Designing a minibinder against an MpsC domain protein

A phenylalanine sits on one of the target's helices, an aromatic ring in a site that also holds many polar and charged side chains. The target is the Na+-translocating membrane potential-generating system MpsC domain-containing protein from Pseudobacteroides, possibly just one domain of it.

Target sequence: MIKRQIEAKISDAVSKFETEVYGKGPKSIRTIISQDLIIIRTGNIISLAQRKIAENIEGIKQIKEFKVTQFEATKDYLKDLVIKIVNCDVISSHYETSTKTGENLIILAMRENIEEKFIVR

Starting binder, a helical minibinder of 92 residues: SRLRELRLIRLANLGVELAQDAFVANGNGIDLDNPDVLFEQVMAASDPETVRAVERAIGDLAGDDPEERRAARRHFAASAREMIRELLRRLS

Folding the sequences together gives this model.
Amino acid sequence: MIKRQIEAKISDAVSKFETEVYGKGPKSIRTIISQDLIIIRTGNIISLAQRKIAENIEGIKQIKEFKVTQFEATKDYLKDLVIKIVNCDVISSHYETSTKTGENLIILAMRENIEEKFIVR
Amino acid sequence: SRLRELRLIRLANLGVELAQDAFVANGNGIDLDNPDVLFEQVMAASDPETVRAVERAIGDLAGDDPEERRAARRHFAASAREMIRELLRRLS
């Protein structure tokens, strides 16, 4: 399987997973494999309430913390999905949310270079 | 089971999201002590499509069993309650 096919397979799996745990899938998703990193960007619709809450710094902190809590509650399920696709362990995971755009960024640091793994010679 | 765990997480996430709606609409008017009243207040503050999503999530978890449906509503309400408490603490 070539890199772009694996990236697409990860995107499909993450989209299905988010539907299962949040009740709907992301508005947009893009997965990039670069060396030992798997970078997953999702875009979600920010609700009117969330935008109103995030009008000041304390509200922004609250929405970001809420998103991190959601990620921490589900991250092992997400890691298992990715491990199954690329057959490589996850060393660490990193998560960030923009309250301005609703974009979420997930970075999985893998035990080995995933990009080289899918180069056929 | 993994499916049941994911369904519980989904219901809790819906509780949090609807709590945000209810907080914006009437944060101080929400009953934090009675989970059945809290459930109804949060559902009333949300649009019909979101309400249907919650009812589907309860149905997926509990089917037609009245005791399981009550437990699912309490799980939703507990998650909503904690979000409203945190929002009041930080923003009020």

Every structure here is a prediction, and every outcome comes from comparing computed interfaces rather than from measurement.

That phenylalanine is the target's F66. At the start, the binder's first helix runs from target Y77 past V21 and F66 to I53, while its fourth helix lies along E58, Q62 and E65. Replacements are always in the binder, and each design is built from and compared with the incumbent, the best design so far.

N13L is predicted to diminish binding sharply. In the first helix, binder N13 rests against target Y22 and Q70 and hydrogen bonds to both Q70 and the backbone of V21. With leucine, the complex cannot be modelled with confidence. Leucine is similar in size but has no polar group, so the likely cost is leaving those partners unsatisfied.

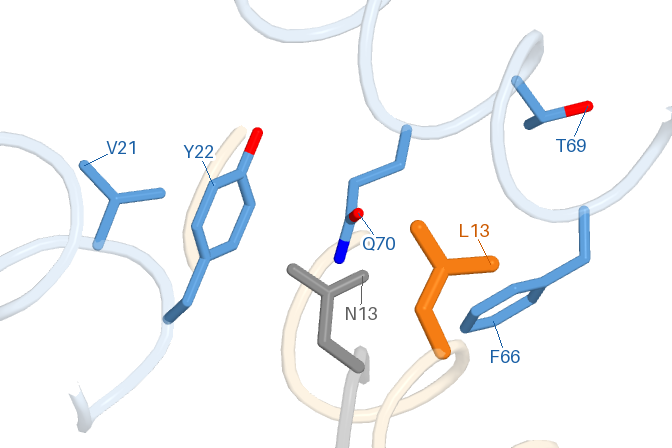
N13L beside target V21, Y22, F66 and Q70, with the old side chain gray, the new one orange and the target's residues blue. Dashes in these pictures mark polar contacts in a single prediction; the description keeps to bonds found in a majority of the models.

Q20M is predicted to boost binding. Binder Q20, further along the same helix, hydrogen bonds to target Q50 and touches I53. Methionine gives up the bond but lies against Q50, I53 and F66, while binder E17 picks up a hydrogen bond to Q50. A flexible nonpolar chain plausibly suits this largely hydrophobic patch. This design becomes the incumbent.

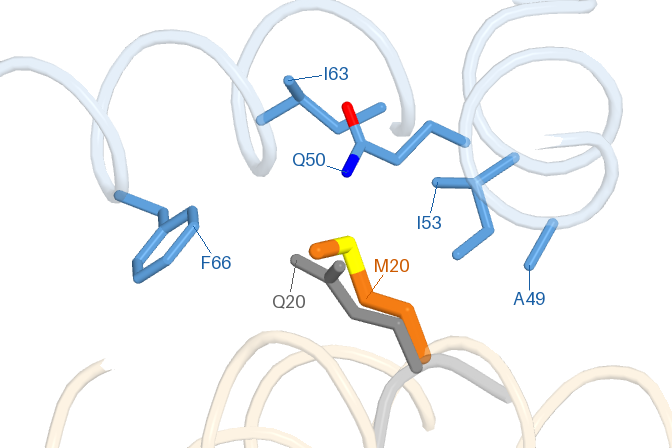
Q20M among target Q50, I53, I63 and F66.

I9A/M20F/R90L/L91Y is expected to be a weaker binder. Binder F20 reaches target I63, and Y91 forms hydrogen bonds with N56 and the backbone of I53 and G59. However, A9 loses touch with T74, and L90 gives up arginine's hydrogen bond to Q62 and salt bridge with E65. The losses may outweigh the gains, though no single replacement can be blamed, and the incumbent stays.

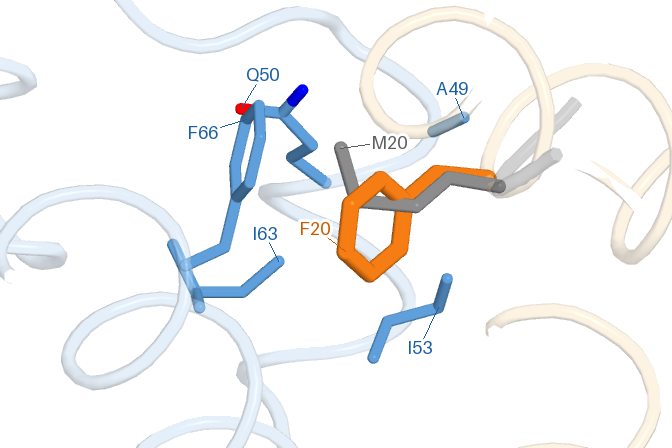
M20F among target Q50, I53, I63 and F66.

With R10M, predicted affinity decreases steeply. Binder R10, in the first helix, lies across target E20, V21 and G23, and the methionine version yields no reliable arrangement of the complex. Arginine makes no salt bridge in the incumbent, but its positive charge near E20 and its long reach may both matter. R10 is kept.

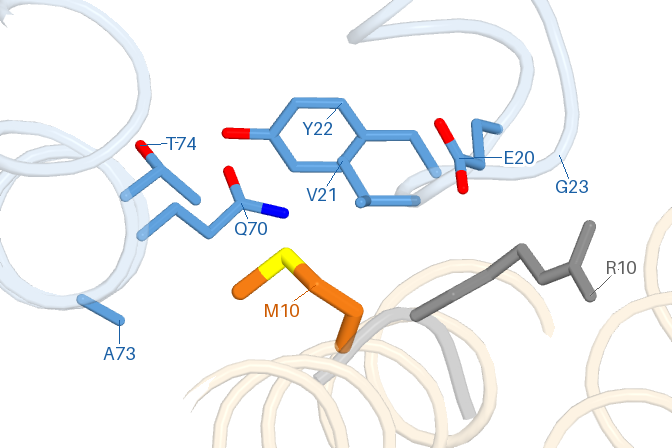
R10M near target E20, V21, Y22 and G23.

R7K/I9L/M20Q/D21S leaves predicted binding essentially unchanged. Binder L9 extends its contact from target T74 to V21 and A73. Q20 recovers its hydrogen bond to Q50 and still meets I53 and F66, while E17 loses its hold on Q50 and F66. Positions 7 and 21 have little or no contact either way. The leucine may offset the loss of methionine, but none of these replacements is carried forward.

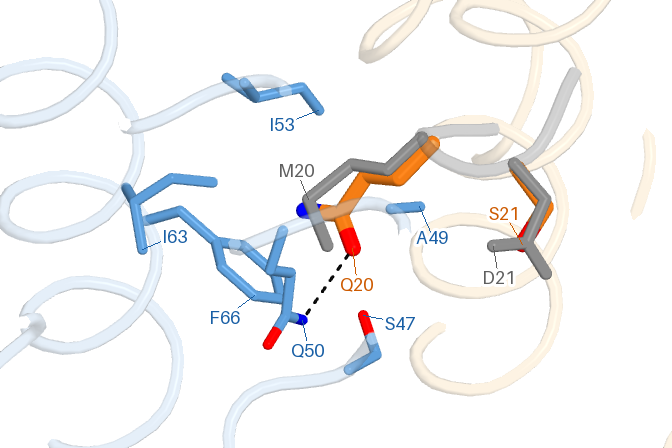
M20Q and D21S near target S47, A49, Q50, I53 and F66.

G29S/M83F is a better predicted binder. Position 29 is in a loop and has no lasting contact with the target. In the fourth helix, binder F83 sits against target Q62 as methionine did, and adds a hydrogen bond to it through the backbone. Elsewhere, E17 trades its bond to Q50 for a salt bridge with target K24. The rigid ring may seat the helix better, although a contribution from the loop cannot be excluded. Both replacements enter the incumbent.

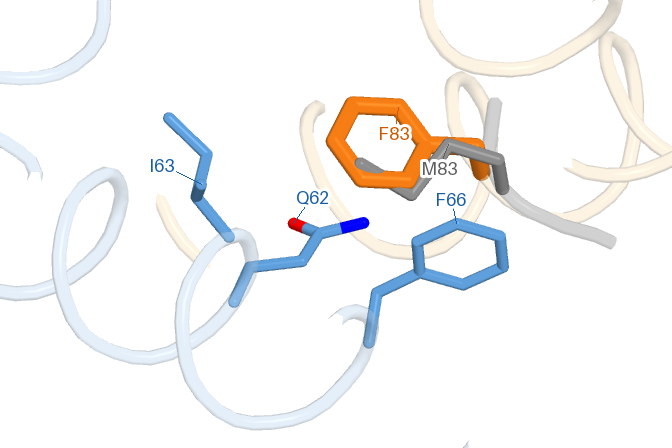
M83F beside target Q62, I63 and F66.

I9W/E86A is predicted to impair binding severely. Binder I9 touches target A73 and T74, and tryptophan spreads onto V21, Y22 and Q70 as well. A86 keeps only a trace of glutamate's contact with Q62, and the salt bridge from E17 to K24 disappears. The large ring may crowd the residues that N13 relies on, though the alanine could share the blame. Despite the broader contact at position 9, the design is dropped.

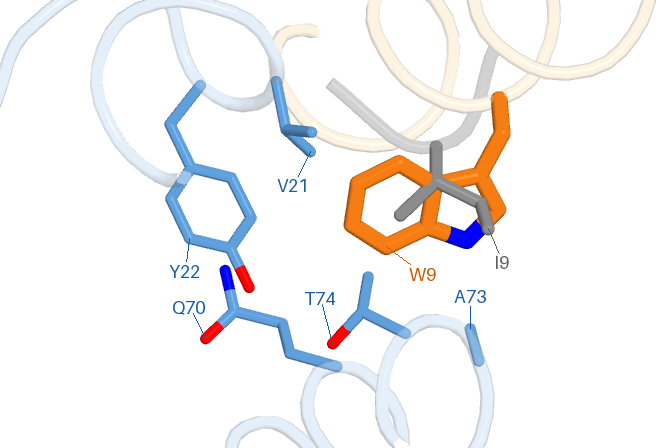
I9W against target V21, Y22, Q70, A73 and T74.

N13S/V16I/R90S/L91F is a poorer predicted binder. Binder S13 still hydrogen bonds to target Q70, but no longer reaches Y22 or the V21 backbone. S90 bonds to Q62 yet forfeits arginine's salt bridges with E58 and E65. I16 meets F66 as valine did, and F91 extends from N56 to E58 and G59. The two serines are plausible culprits, since each removes a polar anchor, and the incumbent stands.

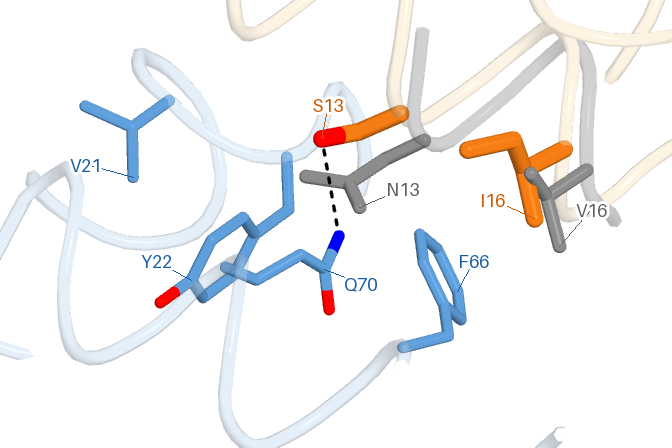
N13S and V16I near target V21, Y22, F66 and Q70.

E17D/E86Y/L91R is expected to be a much weaker binder. In the incumbent, binder E17 pairs with target K24, E86 leans on Q62 and L91 touches N56. The variant has no trustworthy docked structure, so its contacts cannot explain the result. Aspartate keeps the charge at position 17, whereas the two fourth-helix replacements change both bulk and charge, making them the likelier cause. The design is set aside.

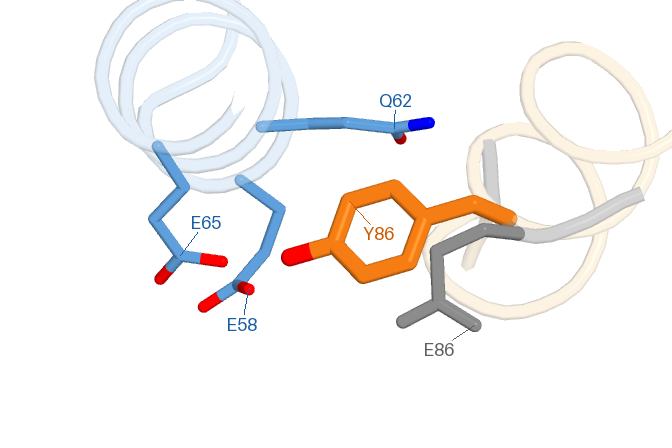
E86Y, laid onto the incumbent's pose, near target E58, Q62 and E65.

G15A/E17D/L88Q is predicted to improve binding. Binder D17 preserves the salt bridge with target K24, so aspartate is tolerated here and is unlikely to explain the previous result alone. F83 now also reaches F66, while R90 loses its bridge to E58. Neither position 15 nor 88 makes lasting contact with the target. Alanine favors a helix more than glycine does and may steady the first helix, but its effect is not isolated. All three are carried forward.

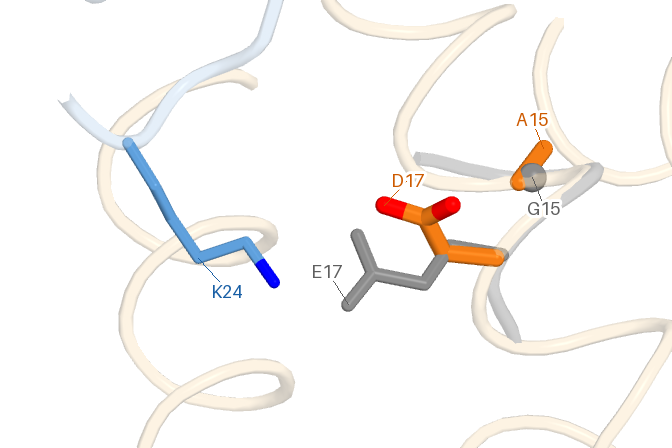
E17D and G15A, with target K24.

Predicted affinity decreases with L6K. Binder L6, early in the first helix, rests on target T74 and Y77. Lysine keeps Y77 but leaves T74, touching V21 and forming a salt bridge with E20. Meanwhile binder R7 loses its own bridge to E20, and R10 slips off Y22. The new ion pair seems merely to displace an existing one at the expense of nonpolar contact, so leucine stays.

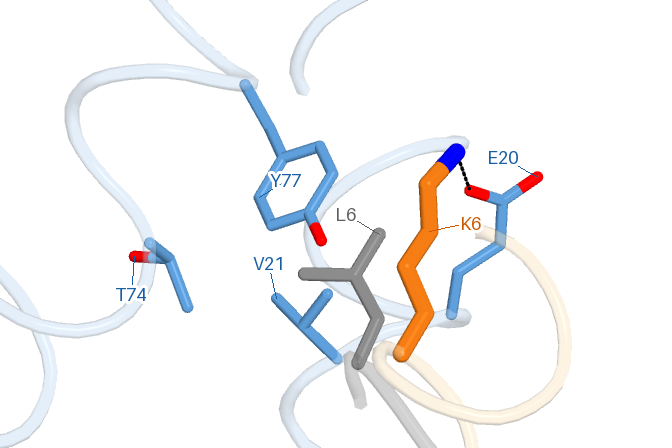
L6K among target E20, V21, T74 and Y77.

M20Q/A53G/R90L is a far poorer predicted binder. Binder M20 touches target Q50, I53 and I63, whereas glutamine here keeps only I53. L90 retains E58 but loses Q62 and the salt bridge with E65, and the backbone-mediated bonds from F83 and L87 to Q62 vanish. G53 gives up a faint contact with target G23 and may loosen the third helix. Since an earlier design containing M20Q held level, the other replacements probably contribute. None is kept.

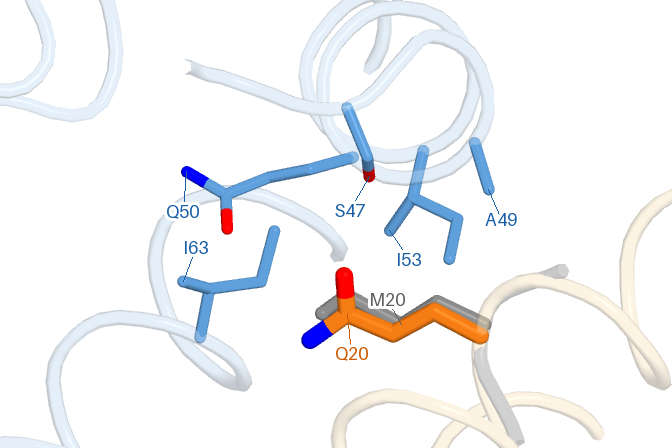
M20Q near target A49, Q50, I53 and I63.

D21S/A44S/A53N/F83Q is predicted to diminish binding greatly. Binder F83 covers target Q62 and F66, but glutamine only grazes Q62 and loses the hydrogen bond. N53 gains a bond to the backbone of target G23, while S21 remains marginal and S44 stays off the interface. Removing the aromatic ring is the most visible loss and a reasonable, though unproven, explanation. The incumbent is retained.

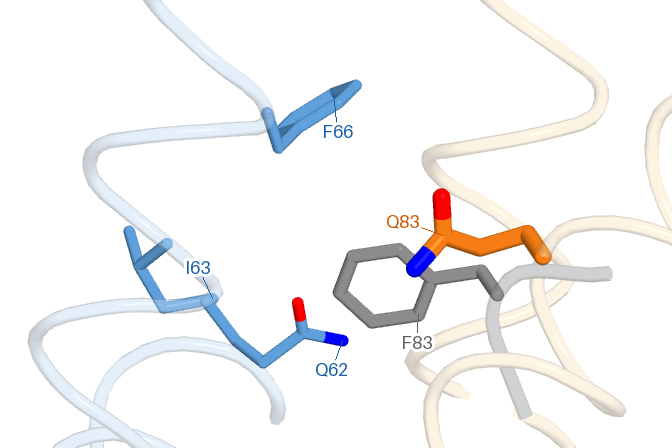
F83Q beside target Q62, I63 and F66.

L3G/L6R is expected to be a weaker binder. Binder L3 only brushes target E20, and glycine loses even that. R6 behaves much as lysine did, keeping Y77 and leaving T74 to pair with E20, while R7 again loses its bridge and R10 its contact with Y22. Glycine may also fray the helix, but the repeated pattern suggests that a long positive side chain suits position 6 less well than leucine. Both replacements are discarded.

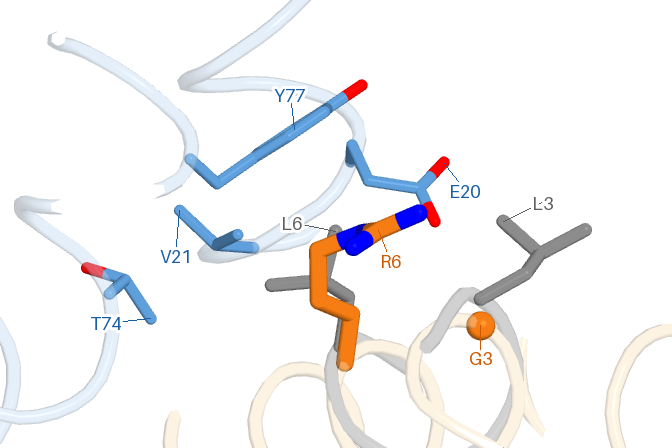
L6R and L3G near target E20, V21, T74 and Y77.

A12K makes no appreciable difference to predicted affinity. Binder A12, in the first helix, is just within reach of target F66 and Q70. Lysine makes fuller contact with F66, and R90 regains its salt bridge with E58. The position apparently has room for a longer side chain without rewarding this one, and alanine remains.

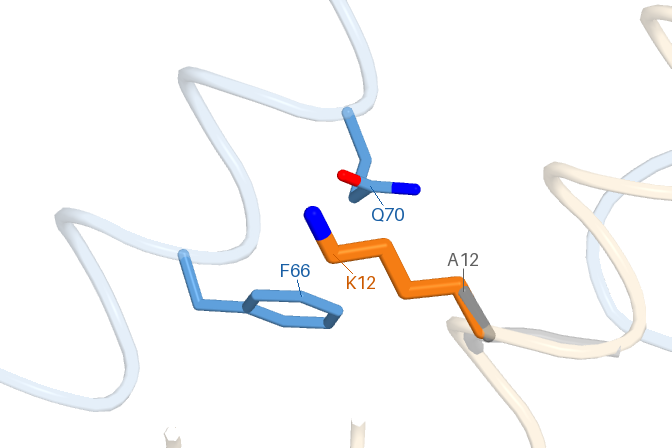
A12K near target F66 and Q70.

With E5R/L18A/V42T/P66E, predicted affinity increases. Binder E5 has no lasting target contact in the incumbent, whereas R5 reaches from the first helix to hydrogen bond with the backbone of target A73. Arginine is a long hydrogen-bond donor, well suited to an exposed carbonyl. L6 loses T74 and R7 its bridge to E20, so neither contact appears indispensable. Binder positions 18, 42 and 66 lie off the interface but could act through the fold, so R5 cannot take sole credit. This design becomes the incumbent.

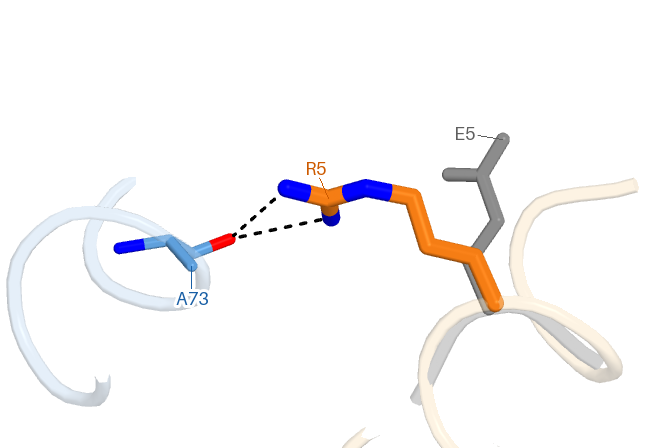
E5R with target A73.

N13Q is predicted to impair binding. Glutamine still touches target Y22 and F66, but loses asparagine's hydrogen bonds to Q70 and the V21 backbone. The binder's R5 bond to A73 and D17 bridge to K24 go as well. The amide is the same, so the extra methylene probably misplaces it and nudges the helix. Together with the leucine and serine results, this suggests that both length and polarity matter here, and N13 is kept.

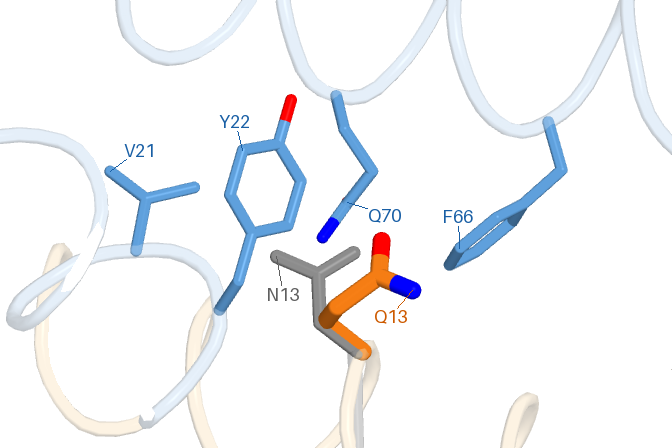
N13Q among target V21, Y22, F66 and Q70.

The best design overall therefore carries E5R/G15A/E17D/L18A/Q20M/G29S/V42T/P66E/M83F/L88Q. It is expected to be a much stronger binder than the start, and its interface is modelled with confidence.

Final sequence: SRLRRLRLIRLANLAVDAAMDAFVANGNSIDLDNPDVLFEQTMAASDPETVRAVERAIGDLAGDDEEERRAARRHFAASAREFIRELQRRLS

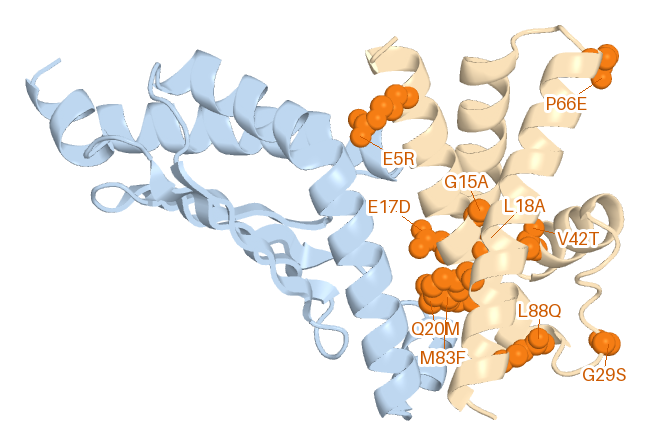
The whole final complex, with the target pale blue, the binder pale orange and the side chains that differ from the start as orange spheres.

The predictions favor a first helix anchored by asparagine at binder position 13, bonded to target Q70 and the V21 backbone, and by arginine at position 10, lying across E20 to G23. Single replacements support these two most directly, along with methionine at 20 against Q50, I53 and I63, and leucine at 6 against Y77. Moderate nonpolar side chains fill out this helix, with binder I9 on target T74, V16 on F66, and F23 and V24 on I53.

On evidence from combined replacements, the predictions also favor an aromatic ring at binder position 83 over target Q62 and F66, an acidic residue at 17 facing K24, arginine at 90 paired with E65, and arginine at 5 reaching the A73 backbone. Binder E86 and L87 add contact around Q62, while E49 and T50 in the third helix supply polar partners for target K27 and K24.

The changes to avoid are a nonpolar or resized side chain at position 13, loss of the arginine at 10 and a positive charge at 6. Less certainly, the predictions disfavor tryptophan at 9, glutamine at 83 and removal of the charge at 90. Added contacts are no guarantee of better predicted binding, especially when they come at the cost of the polar anchors already in place.